Changing a nanobody against a Serpula lacrymans gag domain protein

The target is a retrotransposon gag domain-containing protein from the fungus Serpula lacrymans var. lacrymans, possibly just one domain of it. Every structure and effect on binding here comes from computation, not experiment.

Target sequence: MSNAAASKPTKFGQIVSFDGMPDQANRWILSAKAYFDINDTIYDLDKKKVFEALSHMEEGAALAWKETKLTEYTGLGKYPKWADFKTDFNGTFITANIKGRKEERGKKVEEANHPQQYN

Starting nanobody: QVQLVESGGGSVQAGGSLRLSCAASGYIFRIELMAWFRQAPGKGDERVAVIDVRFGLTNYADSVKGRFTISQDNAKNTVYLQMNSLKPEDTALYYCASRYDDEGPKPYENWGQGTQVTVSS

A model of the two together, with the target as the first chain:
């Protein structure tokens, strides 16, 4: 298990704020998922998870991204599933620069059908 | 695959304590949650405690809060359930389960055989 070297722990009652720094993004989104999993009687719908994660994006590039996503989701009349939100987050903050990721990440991840992961 | 083996069950009088162990082996590196469930006569399954083994977050059923504690020893790939202030209604088959990270609603994938806890008046 991660130790005190991990900054901004989330295990004490809420998700810490995310400001958009790429070097903390993976740790942050994974800790958010852990928080939802532990509190699964509260977070029993994906829209609750997505809304809660967005509510902790209050600074920097994370705030700008949040505002773009809230406009998008309001226009669609629905929130995404958590898996789709996480994929979009990862493409934005972890795997590619903001400008280059839209073509590579758009919901086209069905090619890797590799059964070793579940058996 | 993952194998889960419980131990530490037995008989104890009300007010006593027991510590259960759940040792995990096999392909365990993707496990993110481990939980203790119990099945009492005449009742359905109840998740009494859960731990996220990567971040150390825990939660408990209301029926056991303040009396039971889940913990882990990552060097031994084992989670524990410390059960204090036991009551006759805690009598059940206790078993552990594990789940790896999953993006959708997903039940626990691996289940142990269970260990019996009997609490007498």
């Amino acid at each position: 298990m991660s130790n005190a070297a991990a900054s901004k722990p989330t295990k004490f009652g809420q998700i810490v704020s995310f400001d958009g720094m790429p070097d903390q993004a993976n740790r942050w989104i994974l800790s958010a998922k852990a928080y939802f999993d532990i509190n699964d009687t509260i977070y029993d719908l994906d829209k609750k998870k997505v809304f809660e994660a967005l509510s902790h994006m209050e600074e920097g590039a994370a705030l700008a991204w949040k505002e773009t996503k809230l406009t998008e989701y309001t226009g669609l009349g629905k929130y995404p599933k958590w898996a789709d939100f996480k994929t979009d987050f990862n493409g934005t903050f972890i795997t590619a620069n903001i400008k280059g990721r839209k073509e590579e990440r758009g919901k086209k991840v069905e090619e890797a059908n590799h059964p070793q992961q579940y058996n | 695959q993952v194998q889960l083996v419980e131990s530490g069950g037995g008989s104890v009088q009300a007010g006593g304590s027991l510590r259960l162990s759940c040792a995990a082996s096999g392909y365990i590196f993707r496990i993110e949650l481990m939980a203790w469930f119990r099945q009492a006569p005449g009742k359905g399954d109840e998740r009494v405690a859960v731990i996220d083994v990567r971040f150390g977050l825990t939660n408990y059923a209301d029926s056991v809060k303040g009396r039971f504690t889940i913990s882990q020893d990552n060097a031994k790939n084992t989670v524990y359930l410390q059960m204090n202030s036991l009551k006759p209604e805690d009598t059940a088959l206790y078993y552990c389960a594990s789940r790896y990270d999953d993006e959708g609603p997903k039940p626990y994938e691996n289940w142990g055989q269970g260990t019996q806890v009997t609490v007498s008046s």

The target's site spans a helical face around Ala34 and Ile38, a neighbouring loop, and another helix carrying Lys86. The nanobody's CDR2 covers the nonpolar patch, while its CDR3 forms salt bridges with target Lys33, Asp37 and Lys86. Numbering is sequential along each chain, not by an antibody scheme. All changes are in the nanobody, and each mutant is compared with its parent, the best design so far.

Is Val53Ile + Phe55Asp + Thr58Ala predicted to be a weaker or stronger partner? Far weaker, it appears, with no reliable binding position. Val53 and Thr58 have little contact to lose, but Phe55 lies against target Leu30, Ser31 and Ala34. Replacing that ring with a small, charged group is the likeliest cause.

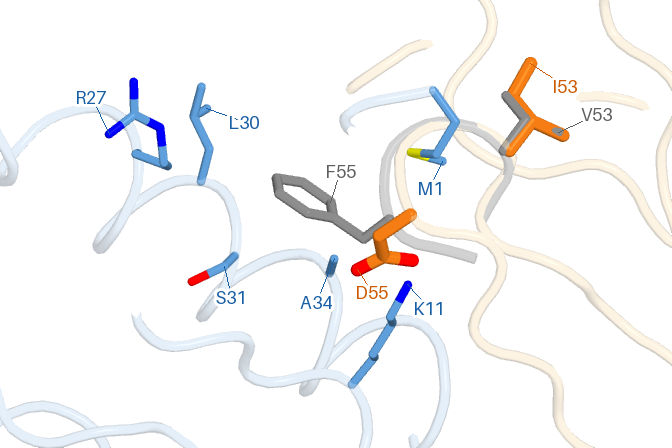
Phe55Asp and Val53Ile on the parent's pose near target Leu30, Ser31 and Ala34, with old side chains gray, new ones orange and target residues blue. Here and below, any dashes link polar atoms that lie close in one sampled model; some don't hold up in repeat predictions, and the text doesn't count them.

Would Asp52Gln + Thr58Asn + Glu103Gly bind less well than the parent? No, about as well in the model, though the pose shifts. Gln52 still meets target Ala34 and Ile38, and Asn58 still only grazes Ile38. Gly103 gives up the salt bridge to target Lys86, suggesting that it is dispensable here.

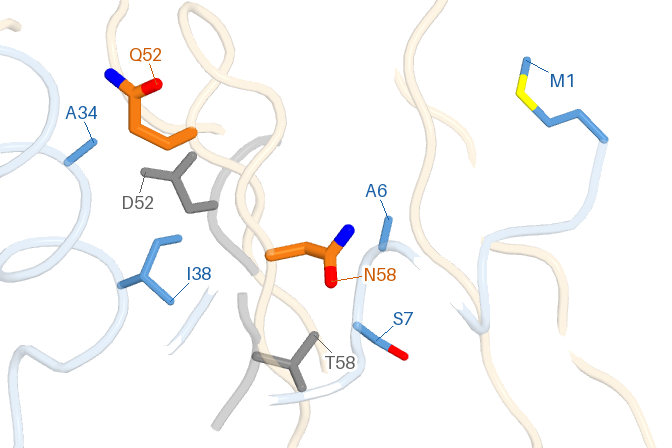
Asp52Gln and Thr58Asn with target Ala34 and Ile38.

What is the expected affinity change for Arg54Ala + Phe55Val? A large decrease, with no dependable pose. Arg54 only brushes target Leu30, so suspicion again falls on position 55. Valine is nonpolar but probably too short to cover the helix as a ring does.

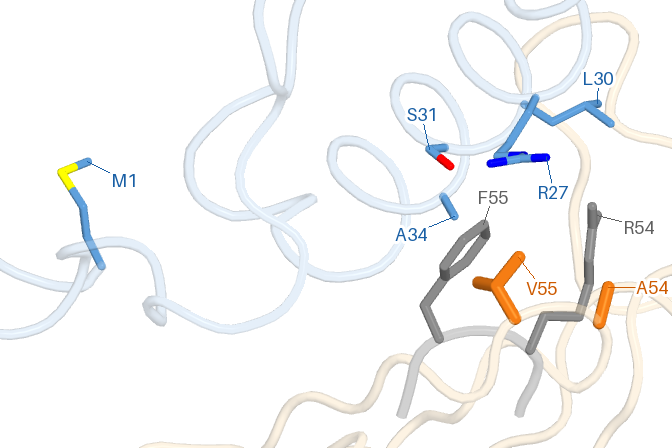
Phe55Val and Arg54Ala with target Leu30, Ser31 and Ala34.

Is Leu57Trp + Thr58Glu modelled as a weaker or stronger partner? Stronger, it appears, and it becomes the parent. Like leucine, the broader Trp57 contacts target Ala34 and Tyr35, but it also reaches Ser31 and the loop's Phe12 and Gly13. Glu58 trades a faint touch on target Ile38 for a salt bridge and a backbone hydrogen bond with Lys11. The nanobody's Asn59 now meets target Phe12 too. Either change could contribute, since both engage the loop.

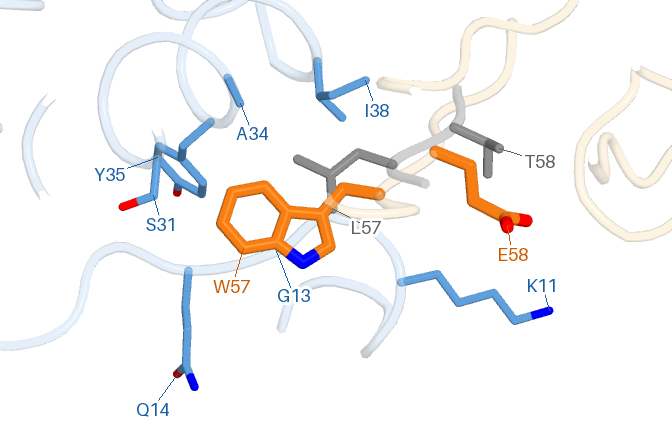
Leu57Trp and Thr58Glu with target Lys11, Gly13, Ala34 and Tyr35.

Would Leu33Asp + Trp57Arg + Asn59Ser bind less well than this parent? Yes, far less well by prediction, and its placement is uncertain. Asp33 puts a negative charge where leucine rests against target Asp37. Arg57 brings charge to a largely nonpolar patch, and Ser59 may be too short for asparagine's hydrogen bond to the backbone of target Ile38. Any could be responsible.

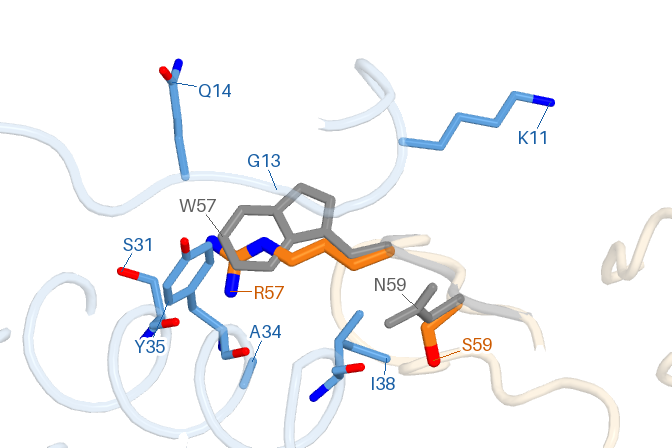
Trp57Arg and Asn59Ser on the parent's pose, near target Gly13, Tyr35 and Ile38.

What is the expected affinity change for Glu32Trp + Leu33Tyr + Asp52Val? A decrease. In CDR1, Trp32 removes a like charge near target Asp37, Tyr33 hydrogen-bonds to that residue and reaches Ala34 and Ile38, and in CDR2 Val52 keeps the old contacts. But the pose shifts, separating nanobody Phe55 from target Leu30 and nanobody Asn59 from target Phe12. The added bulk may displace CDR2.

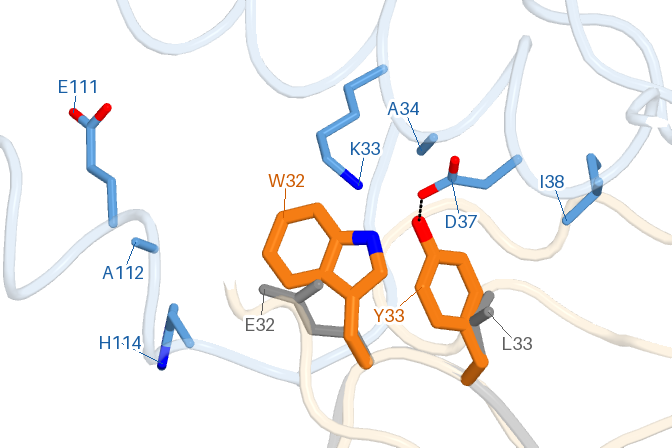
Leu33Tyr and Glu32Trp near target Ala34, Asp37 and Ile38, with the parent laid onto the mutant's pose.

Is Asp52Gln + Asn59Gln predicted to be a weaker or stronger partner? Weaker, it appears. Gln52 keeps target Ala34 but loses Ile38. The longer Gln59 still touches Ile38 but loses the hydrogen bond to its backbone, along with the contact to target Phe12. Since Gln52 was tolerated in an earlier mutant, position 59 is the likelier cause.

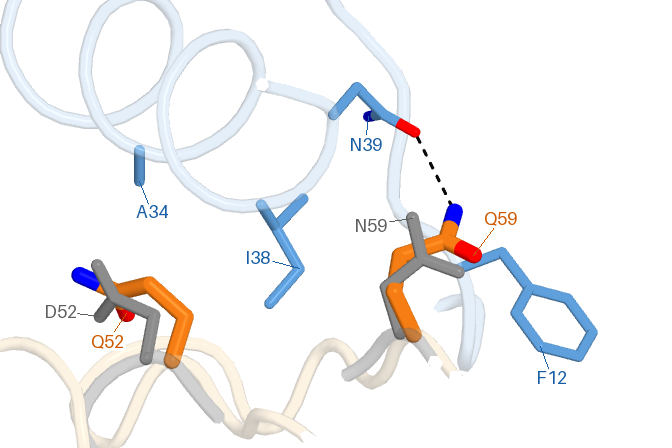
Asn59Gln and Asp52Gln with target Phe12, Ala34 and Ile38.

Would Trp57Leu + Asn59Tyr + Glu103Phe bind less well than the parent? Yes, a much poorer fit is computed, with no settled pose. Leu57 probably withdraws from the target's loop, Tyr59 may crowd target Ile38, and Phe103 cannot form a salt bridge with target Lys86. Their effects cannot be separated.

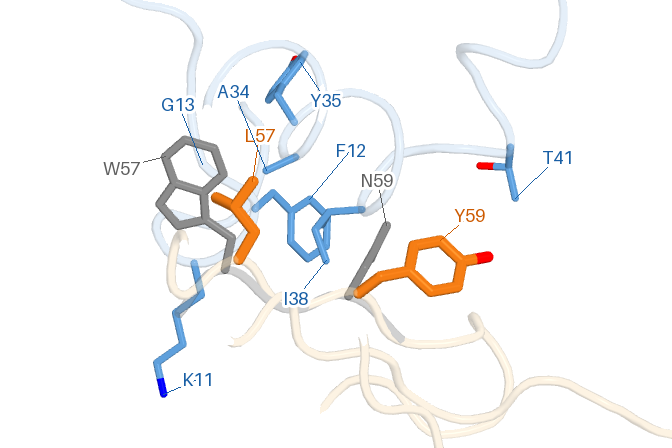
Trp57Leu and Asn59Tyr on the parent's pose, near target Phe12, Tyr35 and Ile38.

What is the expected affinity change for Phe55His + Asn59Gln + Glu103Ile? A steep decrease, and the pose is unresolved. Histidine offers a smaller, more polar ring where Phe55 lies along target Arg27, Leu30, Ser31 and Ala34. That may compound the loss of Asn59's hydrogen bond and Glu103's salt bridge.

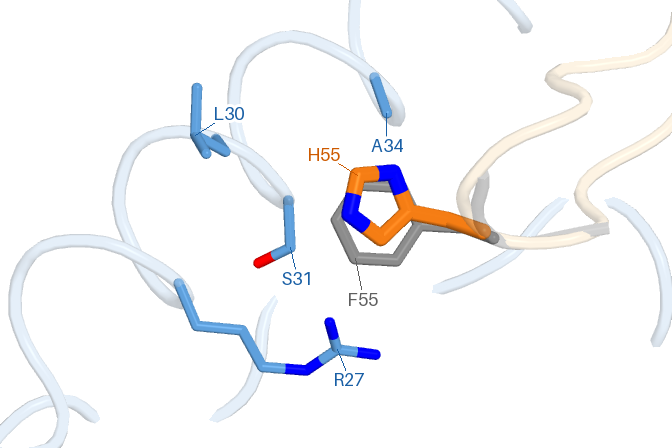
Phe55His on the parent's pose, near target Arg27, Leu30, Ser31 and Ala34.

Is Leu33Phe + Phe55Ala + Asp102Thr modelled as a weaker or stronger partner? Much weaker, it appears, without a credible pose. Ala55 strips away the ring covering the helix, and Phe33 adds bulk beside target Asp37. Asp102 bonds to target Lys33 through backbone, which may make its replacement less important.

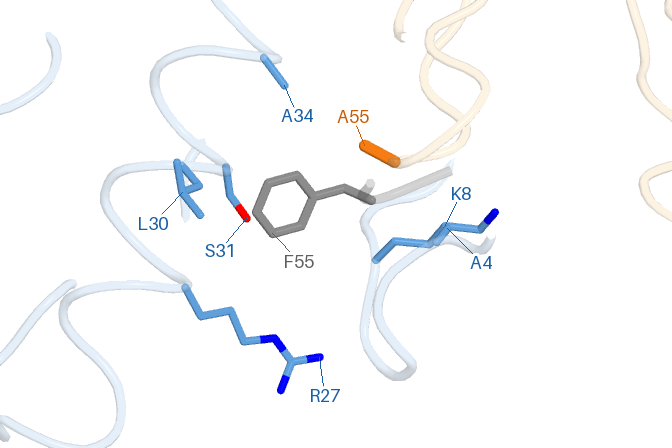
Phe55Ala with target Arg27, Leu30, Ser31 and Ala34.

Would Val50Ala + Phe55His + Trp57Ser bind less well than the parent? Yes, far less well, and the prediction finds no firm placement. These CDR2 side chains all shrink, probably uncovering target Ile38, Ala34 and Phe12 together.

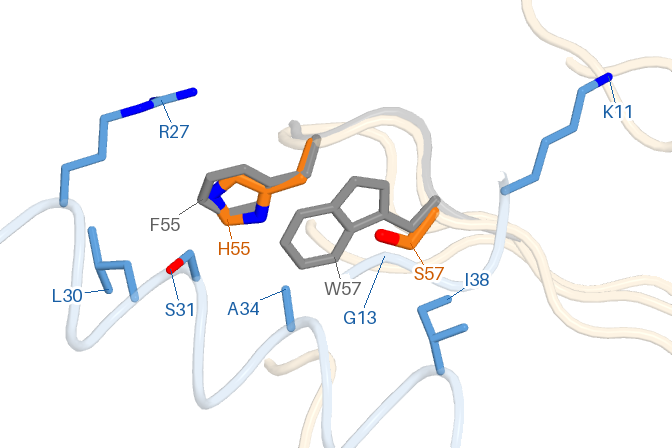
Trp57Ser and Phe55His on the parent's pose, near target Gly13, Leu30 and Ala34.

What is the expected affinity change for Phe55Val + Trp57Leu? A large decrease, again with an uncertain pose. Both rings that meet target Ala34 give way to smaller aliphatic groups. Leu57 supported a pose in the starting design, so Val55 probably accounts for much of the damage.

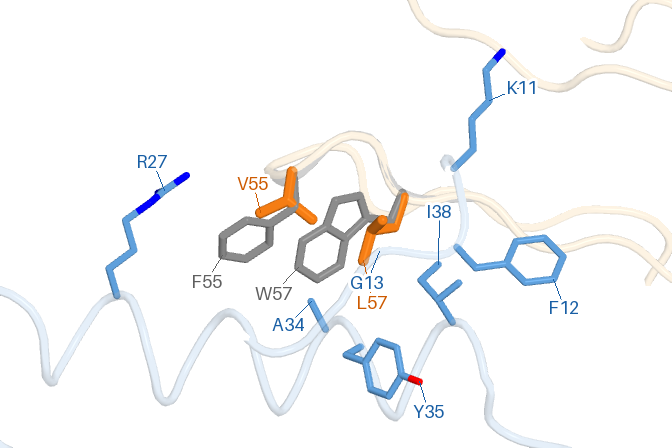
Trp57Leu and Phe55Val on the parent's pose, near target Phe12, Ala34 and Tyr35.

Is Phe55Tyr + Asn59Thr + Arg99Ser predicted to be a weaker or stronger partner? Far weaker, it appears, with no trustworthy pose. Tyr55 keeps a ring, but Thr59 lacks the amide that suits target Ile38's backbone. Ser99 removes a like charge near target Lys33 but forfeits the salt bridge to Asp37. This mutant alone cannot apportion the blame.

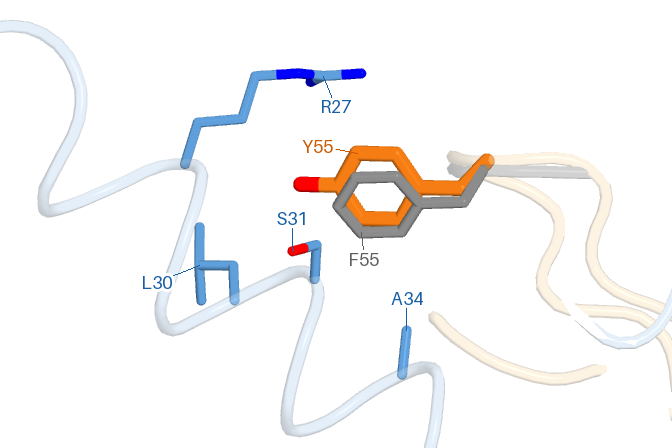
Phe55Tyr on the parent's pose, near target Leu30, Ser31 and Ala34.

Would Trp57Ser + Glu103Tyr bind less well than the parent? Yes, much less well in the model, which cannot place it reliably. Serine cannot span the gap between target Phe12 and Tyr35 as tryptophan does. Losing the salt bridge to target Lys86 was tolerated before, so Ser57 is the stronger suspect.

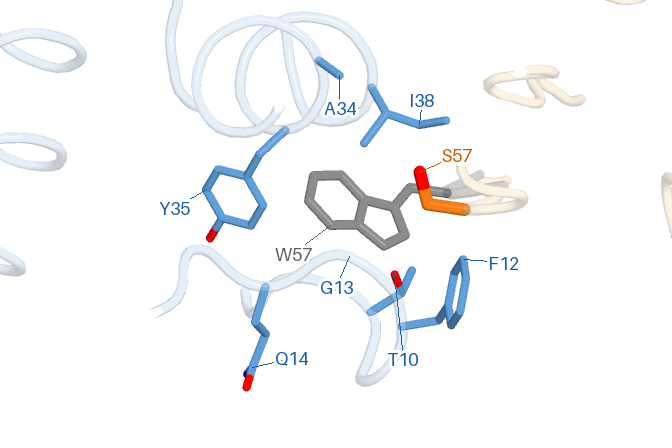
Trp57Ser with target Phe12, Gly13, Ala34 and Tyr35.

What is the expected affinity change for Asp52Ser + Glu103Asp + Gly104Tyr? An increase, making this the new parent. Ser52 keeps target Ile38 while letting go of Ala34. The shorter Asp103 retains the salt bridge to target Lys86 and adds contact with Trp82 and Ala83. Tyr104 reaches Ala83 too, where glycine had no steady contact. A closer CDR3 fit on this helix plausibly helps, though no change is tested alone.

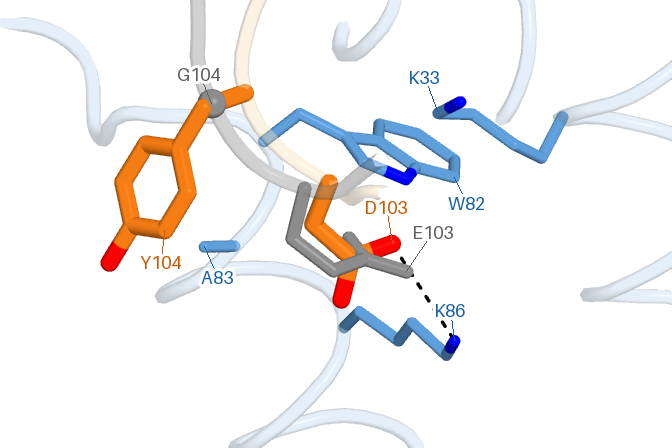
Glu103Asp and Gly104Tyr with target Trp82, Ala83 and Lys86.

Is Arg30Asn + Val50Thr + Phe55Tyr modelled as a weaker or stronger partner? Stronger, it appears, and all three changes are carried forward. Position 30 has no steady contact either way, and Thr50 meets target Ile38 as valine did. Tyr55 keeps target Ser31 and Ala34 but loses Arg27 and Leu30, while nanobody Glu32 moves against target Ala34 and Asp37. These contacts do not clearly explain the gain. They do show that Tyr55 can fit, which points to Thr59 or Ser99 in the earlier Phe55Tyr mutant.

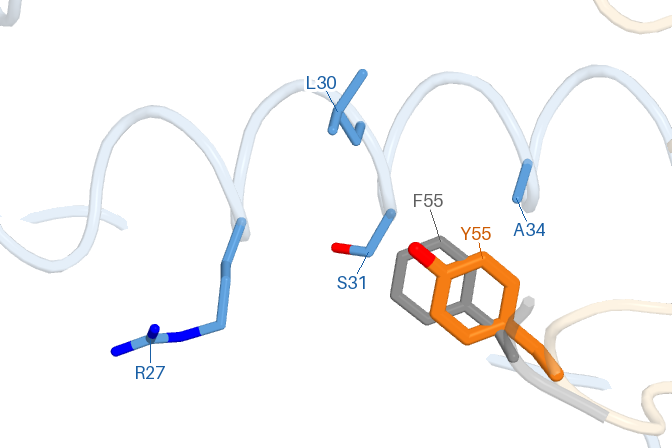
Phe55Tyr with target Arg27, Leu30, Ser31 and Ala34.

Would Asp102Asn + Glu109Gln bind less well than this parent? Yes, less well by prediction. Asn102 keeps the backbone hydrogen bond to target Lys33, and position 109 stays clear of the target. Nanobody Asp103 loses some close contact with target Lys86. Removing negative charge may weaken CDR3's attraction to these lysines.

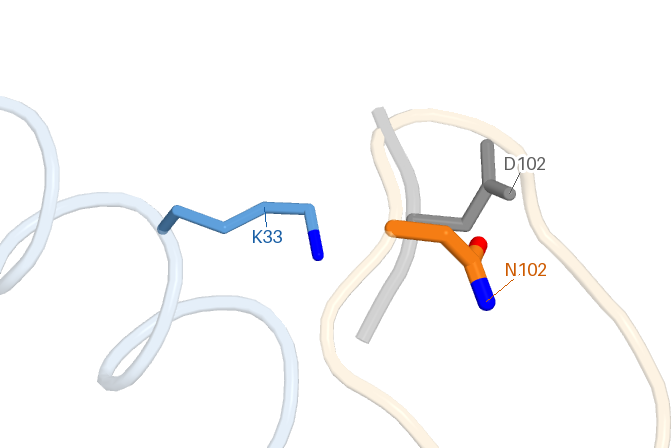
Asp102Asn with target Lys33.

The best design overall carries Arg30Asn + Val50Thr + Asp52Ser + Phe55Tyr + Leu57Trp + Thr58Glu + Glu103Asp + Gly104Tyr. It is predicted to bind far better than the starting nanobody, with a confidently modelled interface.

Final sequence: QVQLVESGGGSVQAGGSLRLSCAASGYIFNIELMAWFRQAPGKGDERVATISVRYGWENYADSVKGRFTISQDNAKNTVYLQMNSLKPEDTALYYCASRYDDDYPKPYENWGQGTQVTVSS

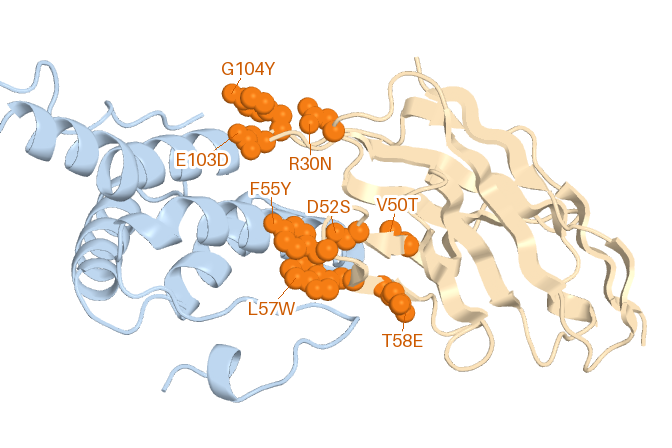
The final complex, with the target pale blue, the nanobody pale orange and its changed side chains as orange spheres.

So what does this target want from a binder? The predictions favor aromatic CDR2 side chains: phenylalanine or tyrosine at 55 over target Ser31 and Ala34, and tryptophan at 57 between helix and loop. They also favor Glu58 facing target Lys11, and Asn59 bonding to the backbone of target Ile38. Around this core, nanobody Arg47 and Arg99 meet the target's acidic Asp37 and Asp40 region, acidic residues at 101 to 103 face target Lys33 and Lys86, and nanobody Tyr104 covers target Ala83.

The predictions argue against small or charged residues at 55 and 57, replacing Asn59, adding bulk or negative charge at 33, and neutralizing Asp102 and Glu109 together. Because every mutant combines changes, these preferences for individual positions remain inferences.